User: The target is a beta-lactamase from Geobacteraceae: MKRVAIAFMLFSVFSALPAWSDYSRAREAYLMKDYPKALKMFQNEDDQASLYMIGYMYDHGEGVAQDGKQATEWYAKAAEKGSVKAMYRLGVMYSNGYGVDKDVNEAKKWYKKAAFKGFLPAKEALKRLEEGK

The starting design is a 79-residue minibinder: QSTERLFNRLFERYGSQLSDDVIHVAANFFDDDVDYESMSEEELDAAVVRLLEAILERADSTGLSESDLARIREILASQ

This is the structural model for those sequences.
Amino acid sequence: MKRVAIAFMLFSVFSALPAWSDYSRAREAYLMKDYPKALKMFQNEDDQASLYMIGYMYDHGEGVAQDGKQATEWYAKAAEKGSVKAMYRLGVMYSNGYGVDKDVNEAKKWYKKAAFKGFLPAKEALKRLEEGK
Amino acid sequence: QSTERLFNRLFERYGSQLSDDVIHVAANFFDDDVDYESMSEEELDAAVVRLLEAILERADSTGLSESDLARIREILASQ
Repeated sequence: MKRVAIAFMLFSVFSALPAWSDYSRAREAYLMKDYPKALKMFQNEDDQASLYMIGYMYDHGEGVAQDGKQATEWYAKAAEKGSVKAMYRLGVMYSNGYGVDKDVNEAKKWYKKAAFKGFLPAKEALKRLEEGK
Repeated sequence: QSTERLFNRLFERYGSQLSDDVIHVAANFFDDDVDYESMSEEELDAAVVRLLEAILERADSTGLSESDLARIREILASQ
């Protein structure tokens, strides 16, 4: 039996947080592979995790036809909300031209943002990119 | 957020053995609702192992190559 057990403080007093609850239900639908339901539920949210998941679903063609352009647009929204995972993925997409024209300088910019927040995969990717200029 | 801690640990321990595709897919297998910041190092290492196990349990839905899946199995076998 899987349960959502979180909090940012994840105490019982916070178990009824509306936005957290809605994301958890959307993610449960996603894990059950009910992709149309999951996508609709994620789209009703404006938090970084929901926005990231929409981008991920377009990136991988889950519930929608795979579409790199849409993926980058949704990832950018998630990154604007602070999603470090979205910043990292945007760096990857710009460095190889997936969903956007290849742009090494834009890739470095996104990797730097993720690395500044302590995301080690982004720091290593930035290092490789700078060494292979 | 606390998920960065889990990914940094995954990357520190296994990053040289895992492709960027695995790192990207792994982001889909953690629970944003779990507080990884409060975990001990031992709990975090166990969470990394469980993350890799979850990827294999849903391997067909990941889009990962057989090479990537084989690498994950190899890591888990060494546990």

How does it sit?

Reply: All structures and binding outcomes here are predicted, not measured. On the binder's first helix, Phe7, Asn8 and Phe11 cover the target's Gly118 to Pro121 stretch. On its second, His24 hydrogen-bonds to target Asp59 and His60, while Asn28 meets target Arg27 and Tyr30. In the following loop, Asp32 pairs with target Lys85.

User: In the first round, is binding lost with Asn28 to His?

Reply: Yes, predicted binding declines. Asn28 hydrogen-bonds to target Tyr30 and rests against Met53 and Tyr56. The variant cannot be placed reliably, so a poor fit for the ring is only an inference.

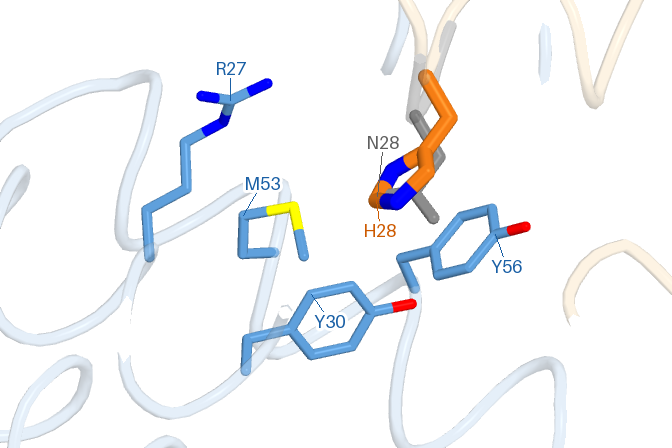
Asn28 to His, with the old side chain gray, the new one orange, and target Arg27, Tyr30, Met53 and Tyr56 blue. Dashes in these pictures mark polar contacts in a single prediction; the text follows the consensus of the predictions, so the two can differ.

User: Is Asp35 to Glu a neutral change?

Reply: Yes, it is predicted to be neutral. Neither acid keeps in contact with the target, and the start remains the running best.

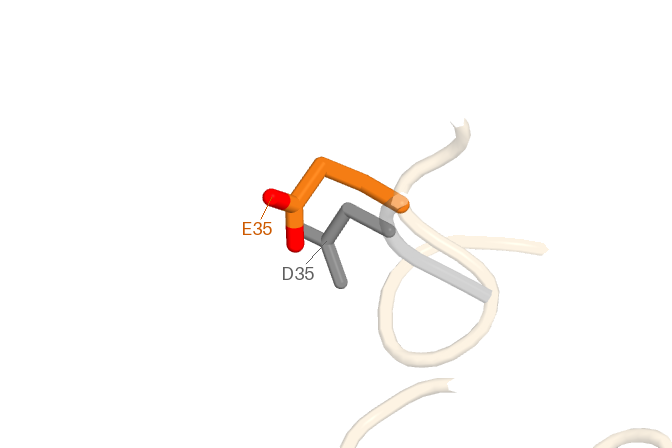
Asp35 to Glu, with no target residue close enough to draw.

User: What would you anticipate from Phe11 to Asp?

Reply: A decline in predicted binding. Phe11 lies across target Leu120, Pro121 and Glu124, whereas the variant has no dependable placement. Aspartate probably gives up nonpolar packing and may repel that glutamate.

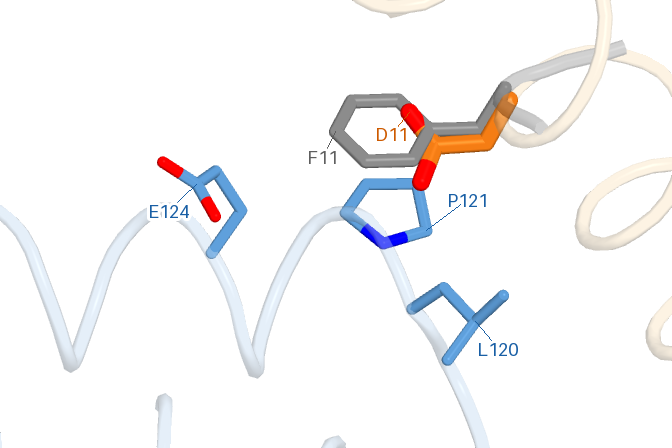
Phe11 to Asp, laid onto the earlier pose beside target Leu120, Pro121 and Glu124.

User: Is Glu4 to Ile harmful or helpful?

Reply: Helpful, by prediction, and it joins the running best. Glutamate touches target Val84; isoleucine also reaches Phe119, and plausibly suits this greasy patch better than a charge does. Binder Asp21 also gains a salt bridge to target Arg89.

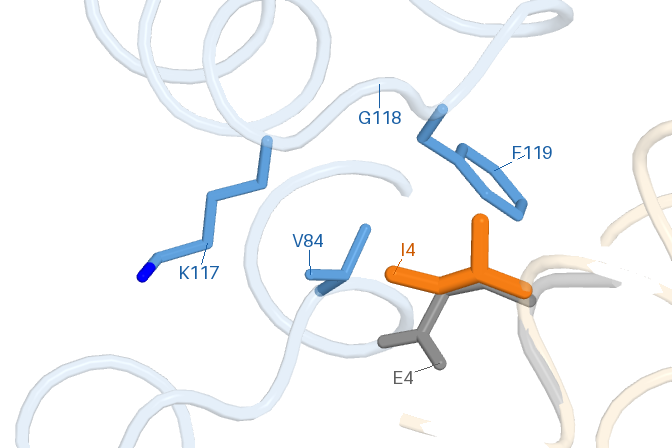
Glu4 to Ile near target Val84, Lys117, Gly118 and Phe119.

User: Should Asp32 to Pro be carried forward?

Reply: No, it is predicted to undermine binding. The hydrogen bond to target Tyr23 becomes simple packing, and the binder shifts, losing polar links to target Arg89, Asp59 and Tyr30. Proline's rigid backbone may reshape the loop.

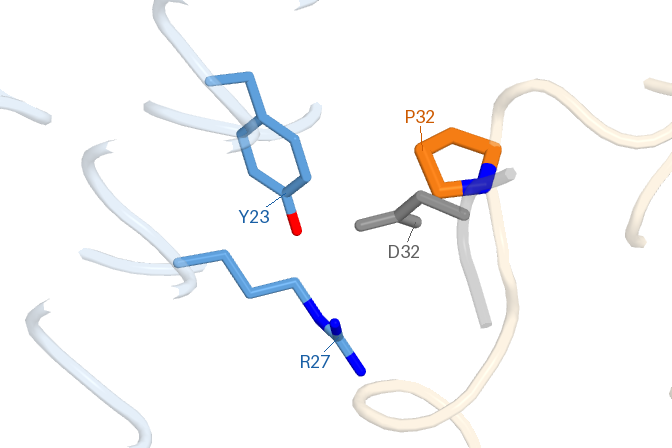
Asp32 to Pro beside target Tyr23 and Arg27.

User: Weaker or stronger with Ile23 to Met?

Reply: Neither, as modelled, so Ile23 stays. Isoleucine sits against target Tyr88 and Pro121, while methionine only grazes them, at no apparent cost.

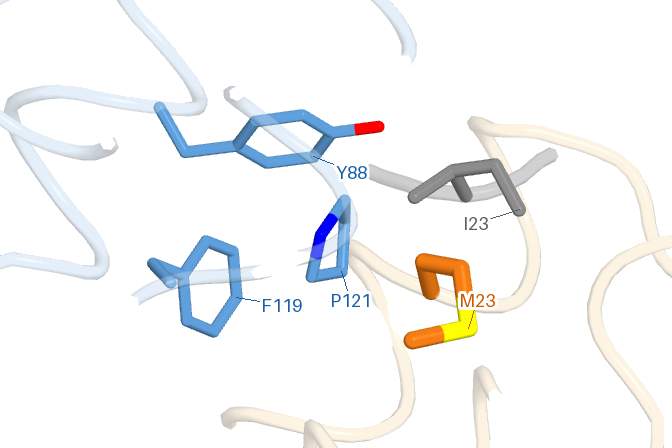
Ile23 to Met beside target Tyr88, Phe119 and Pro121.

User: Does Gln1 to Met cost any binding?

Reply: No, predicted binding is preserved. At the chain's tip, glutamine merely brushes target Gln48 and methionine finds no lasting partner. Gln1 stays.

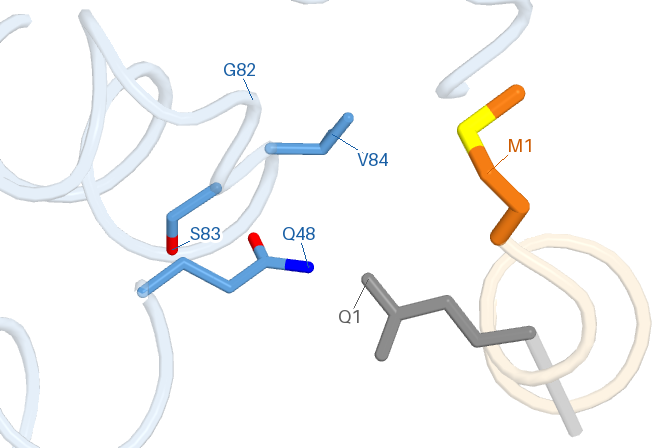
Gln1 to Met near target Gln48, Gly82, Ser83 and Val84.

User: Is Arg58 to Val neutral?

Reply: No, it is computed to be detrimental. Arg58, on the binder's third helix, just skims target Leu31, and valine loses that touch. So faint a contact explains little; valine's low preference for helices may contribute.

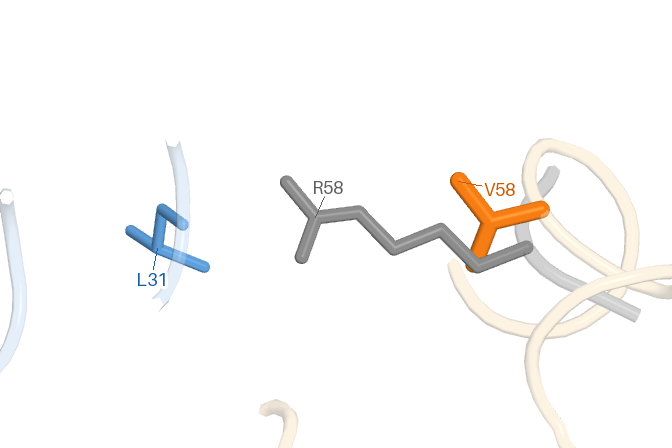
Arg58 to Val near target Leu31.

User: What would you expect from Asp21 to Glu?

Reply: A predicted improvement, making this the running best. Both acids form a salt bridge from the second helix to target Arg89. The longer side chain may reach it more comfortably, though the contacts show no difference.

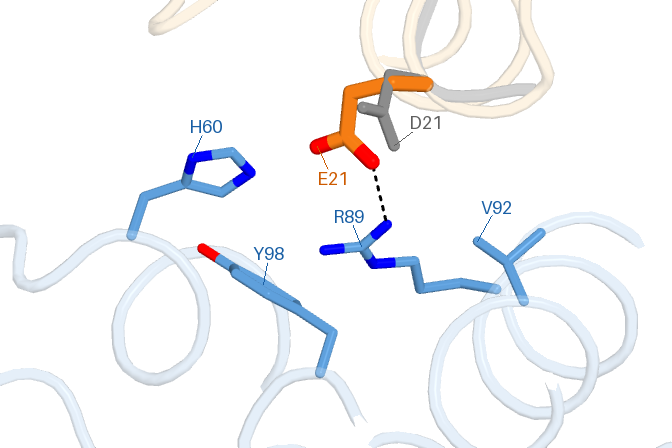
Asp21 to Glu with target His60, Arg89, Val92 and Tyr98.

User: Does Asp20 to Glu help or harm?

Reply: Neither, the prediction suggests, so Asp20 stays. Glutamate still leans on target Val92 but drops the hydrogen bond to Tyr88, which therefore seems dispensable.

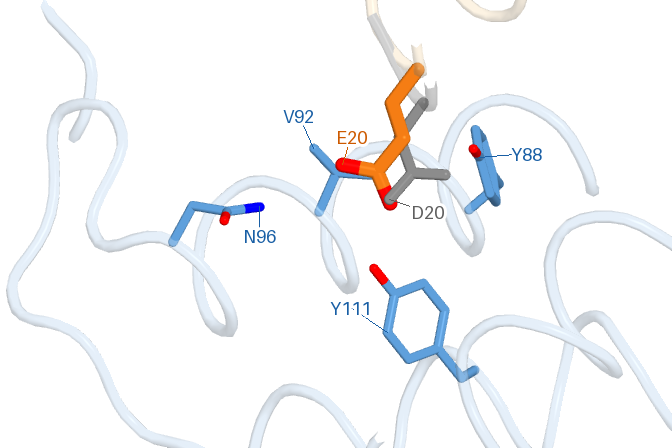
Asp20 to Glu near target Tyr88, Val92, Asn96 and Tyr111.

User: Should Asn8 to Tyr go into the next round?

Reply: No, predicted binding falls sharply. Asn8 hydrogen-bonds to the target backbone at Gly118 and Leu120, and with tyrosine no convincing binding arrangement emerges. Such bonds need precise spacing, which a long aromatic side chain probably cannot supply.

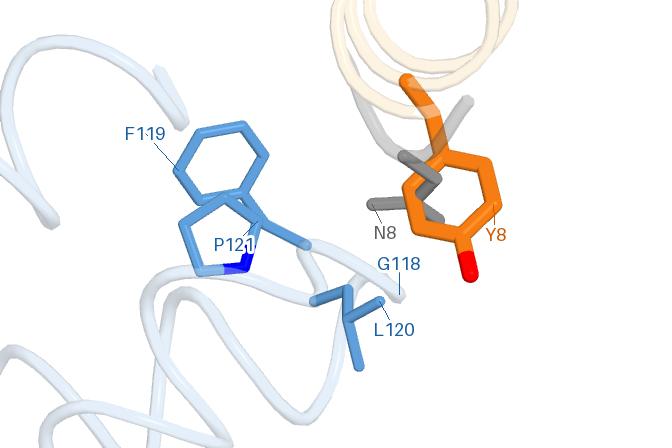
Asn8 to Tyr beside target Gly118, Phe119, Leu120 and Pro121.

User: Is the binder weaker or stronger with Asn28 to Glu?

Reply: Weaker, as predicted. In the running best, Asn28's side chain hydrogen-bonds to target Arg27 and Tyr30. Glutamate loses those bonds, keeping the backbone bond to Arg27 and the contact with target Tyr56. Taken with histidine's result, this suggests the site prefers a compact amide.

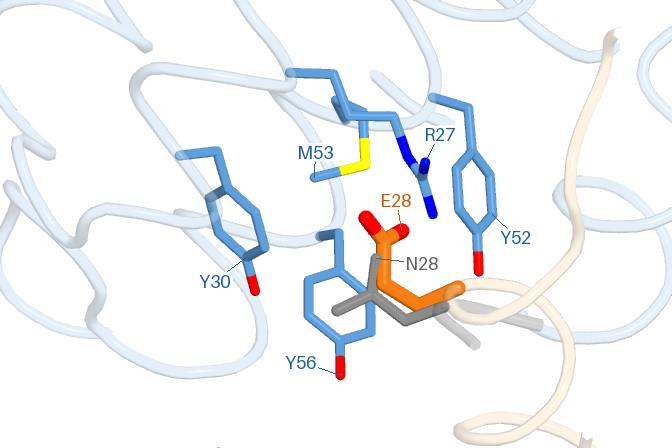
Asn28 to Glu among target Arg27, Tyr30, Tyr52, Met53 and Tyr56.

User: Is binding lost with Phe7 to Ile?

Reply: No, a large gain is predicted, and Ile7 enters the running best. Either residue rests on target Phe119. Binder Ile4 recovers a contact with target Val84 that has lapsed, and binder Phe30 eases off target Lys85. The smaller side chain may seat the helix better, but the contacts hardly explain so large an effect.

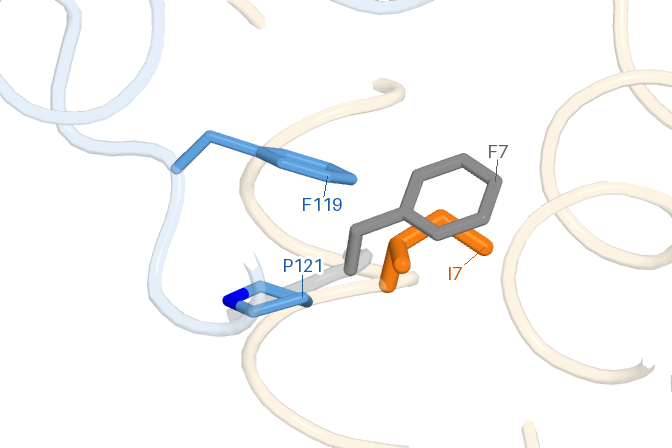
Phe7 to Ile beside target Phe119 and Pro121.

User: Is Ala27 to Tyr neutral for binding?

Reply: No, it is predicted to be severely detrimental. Ala27 nestles against target Lys85 and hydrogen-bonds to it through the backbone. Tyrosine also reaches target Phe119, but that bond goes, the binder shifts, and its Asn28 loses a hydrogen bond to target Arg27. There is probably too little room for the ring.

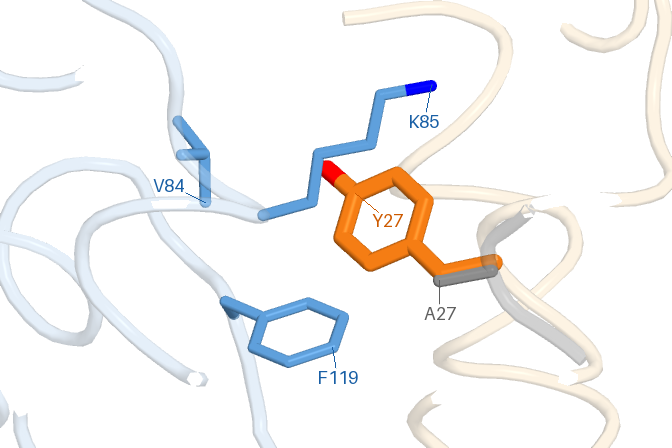
Ala27 to Tyr with target Val84, Lys85 and Phe119.

User: What outcome would you anticipate for Phe30 to Ala?

Reply: Better predicted binding, so the running best takes Ala30. Phenylalanine now only grazes target Arg27 and Lys85, and alanine holds no contact. Nearby, binder Asp32 regains its hydrogen bond to target Tyr23 and salt bridge to Lys85, suggesting the loop settles better without the ring.

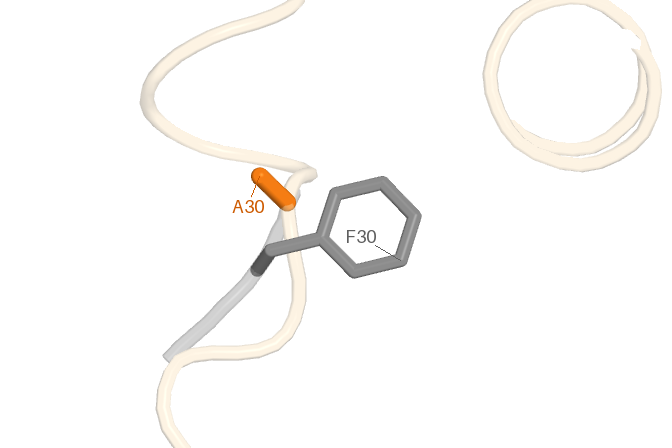
Phe30 to Ala, with no target residue near enough to show.

User: Is His24 to Asp harmful or helpful?

Reply: Harmful, according to the prediction. Aspartate forms a salt bridge with target Arg89 but gives up histidine's hydrogen bonds to Asp59 and His60 and its contact with Tyr56. Binder Glu21 loses its own bridge to that arginine, and binder Asp20 leaves target Tyr88 and Val92. New contacts from the binder's loop apparently do not compensate.

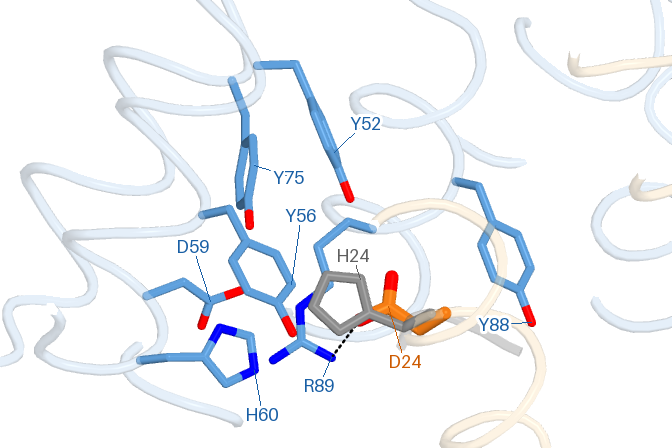
His24 to Asp among target Tyr56, Asp59, His60, Tyr88 and Arg89.

User: Which design is best overall?

Reply: The one combining Glu4 to Ile, Phe7 to Ile, Asp21 to Glu and Phe30 to Ala. It has a confidently modelled interface and is predicted to bind far better than the start.

Its sequence: QSTIRLINRLFERYGSQLSDEVIHVAANFADDDVDYESMSEEELDAAVVRLLEAILERADSTGLSESDLARIREILASQ

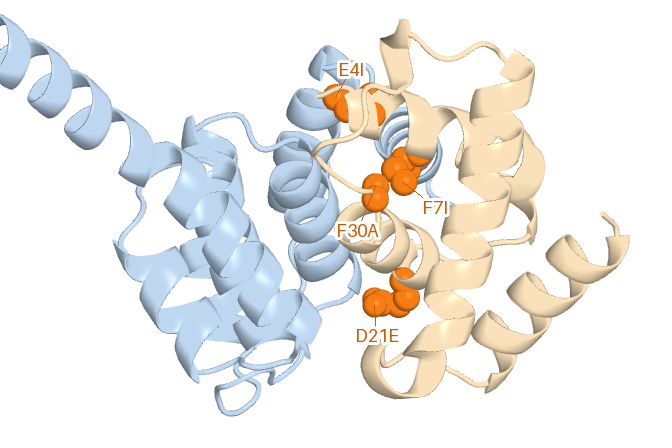
The final complex, with the target pale blue, the binder pale orange and the changed side chains as orange spheres.

User: What does this target want from a binder?

Reply: On the first helix, the predictions favor isoleucine at positions 4 and 7 against target Phe119, asparagine at 8 to bond with the target backbone, and a large nonpolar residue such as Phe11 over target Leu120 and Pro121.

On the second, they favor glutamate at 21 for target Arg89, histidine at 24 for target Asp59 and His60, a small residue at 27, and asparagine at 28 beside target Arg27. In the loop, they prefer alanine at 30, with Asp32 engaging target Tyr23 and Lys85.

They disfavor tyrosine at binder positions 8 and 27 most strongly, and also aspartate at 11 or 24, histidine or glutamate at 28, proline at 32 and valine at 58.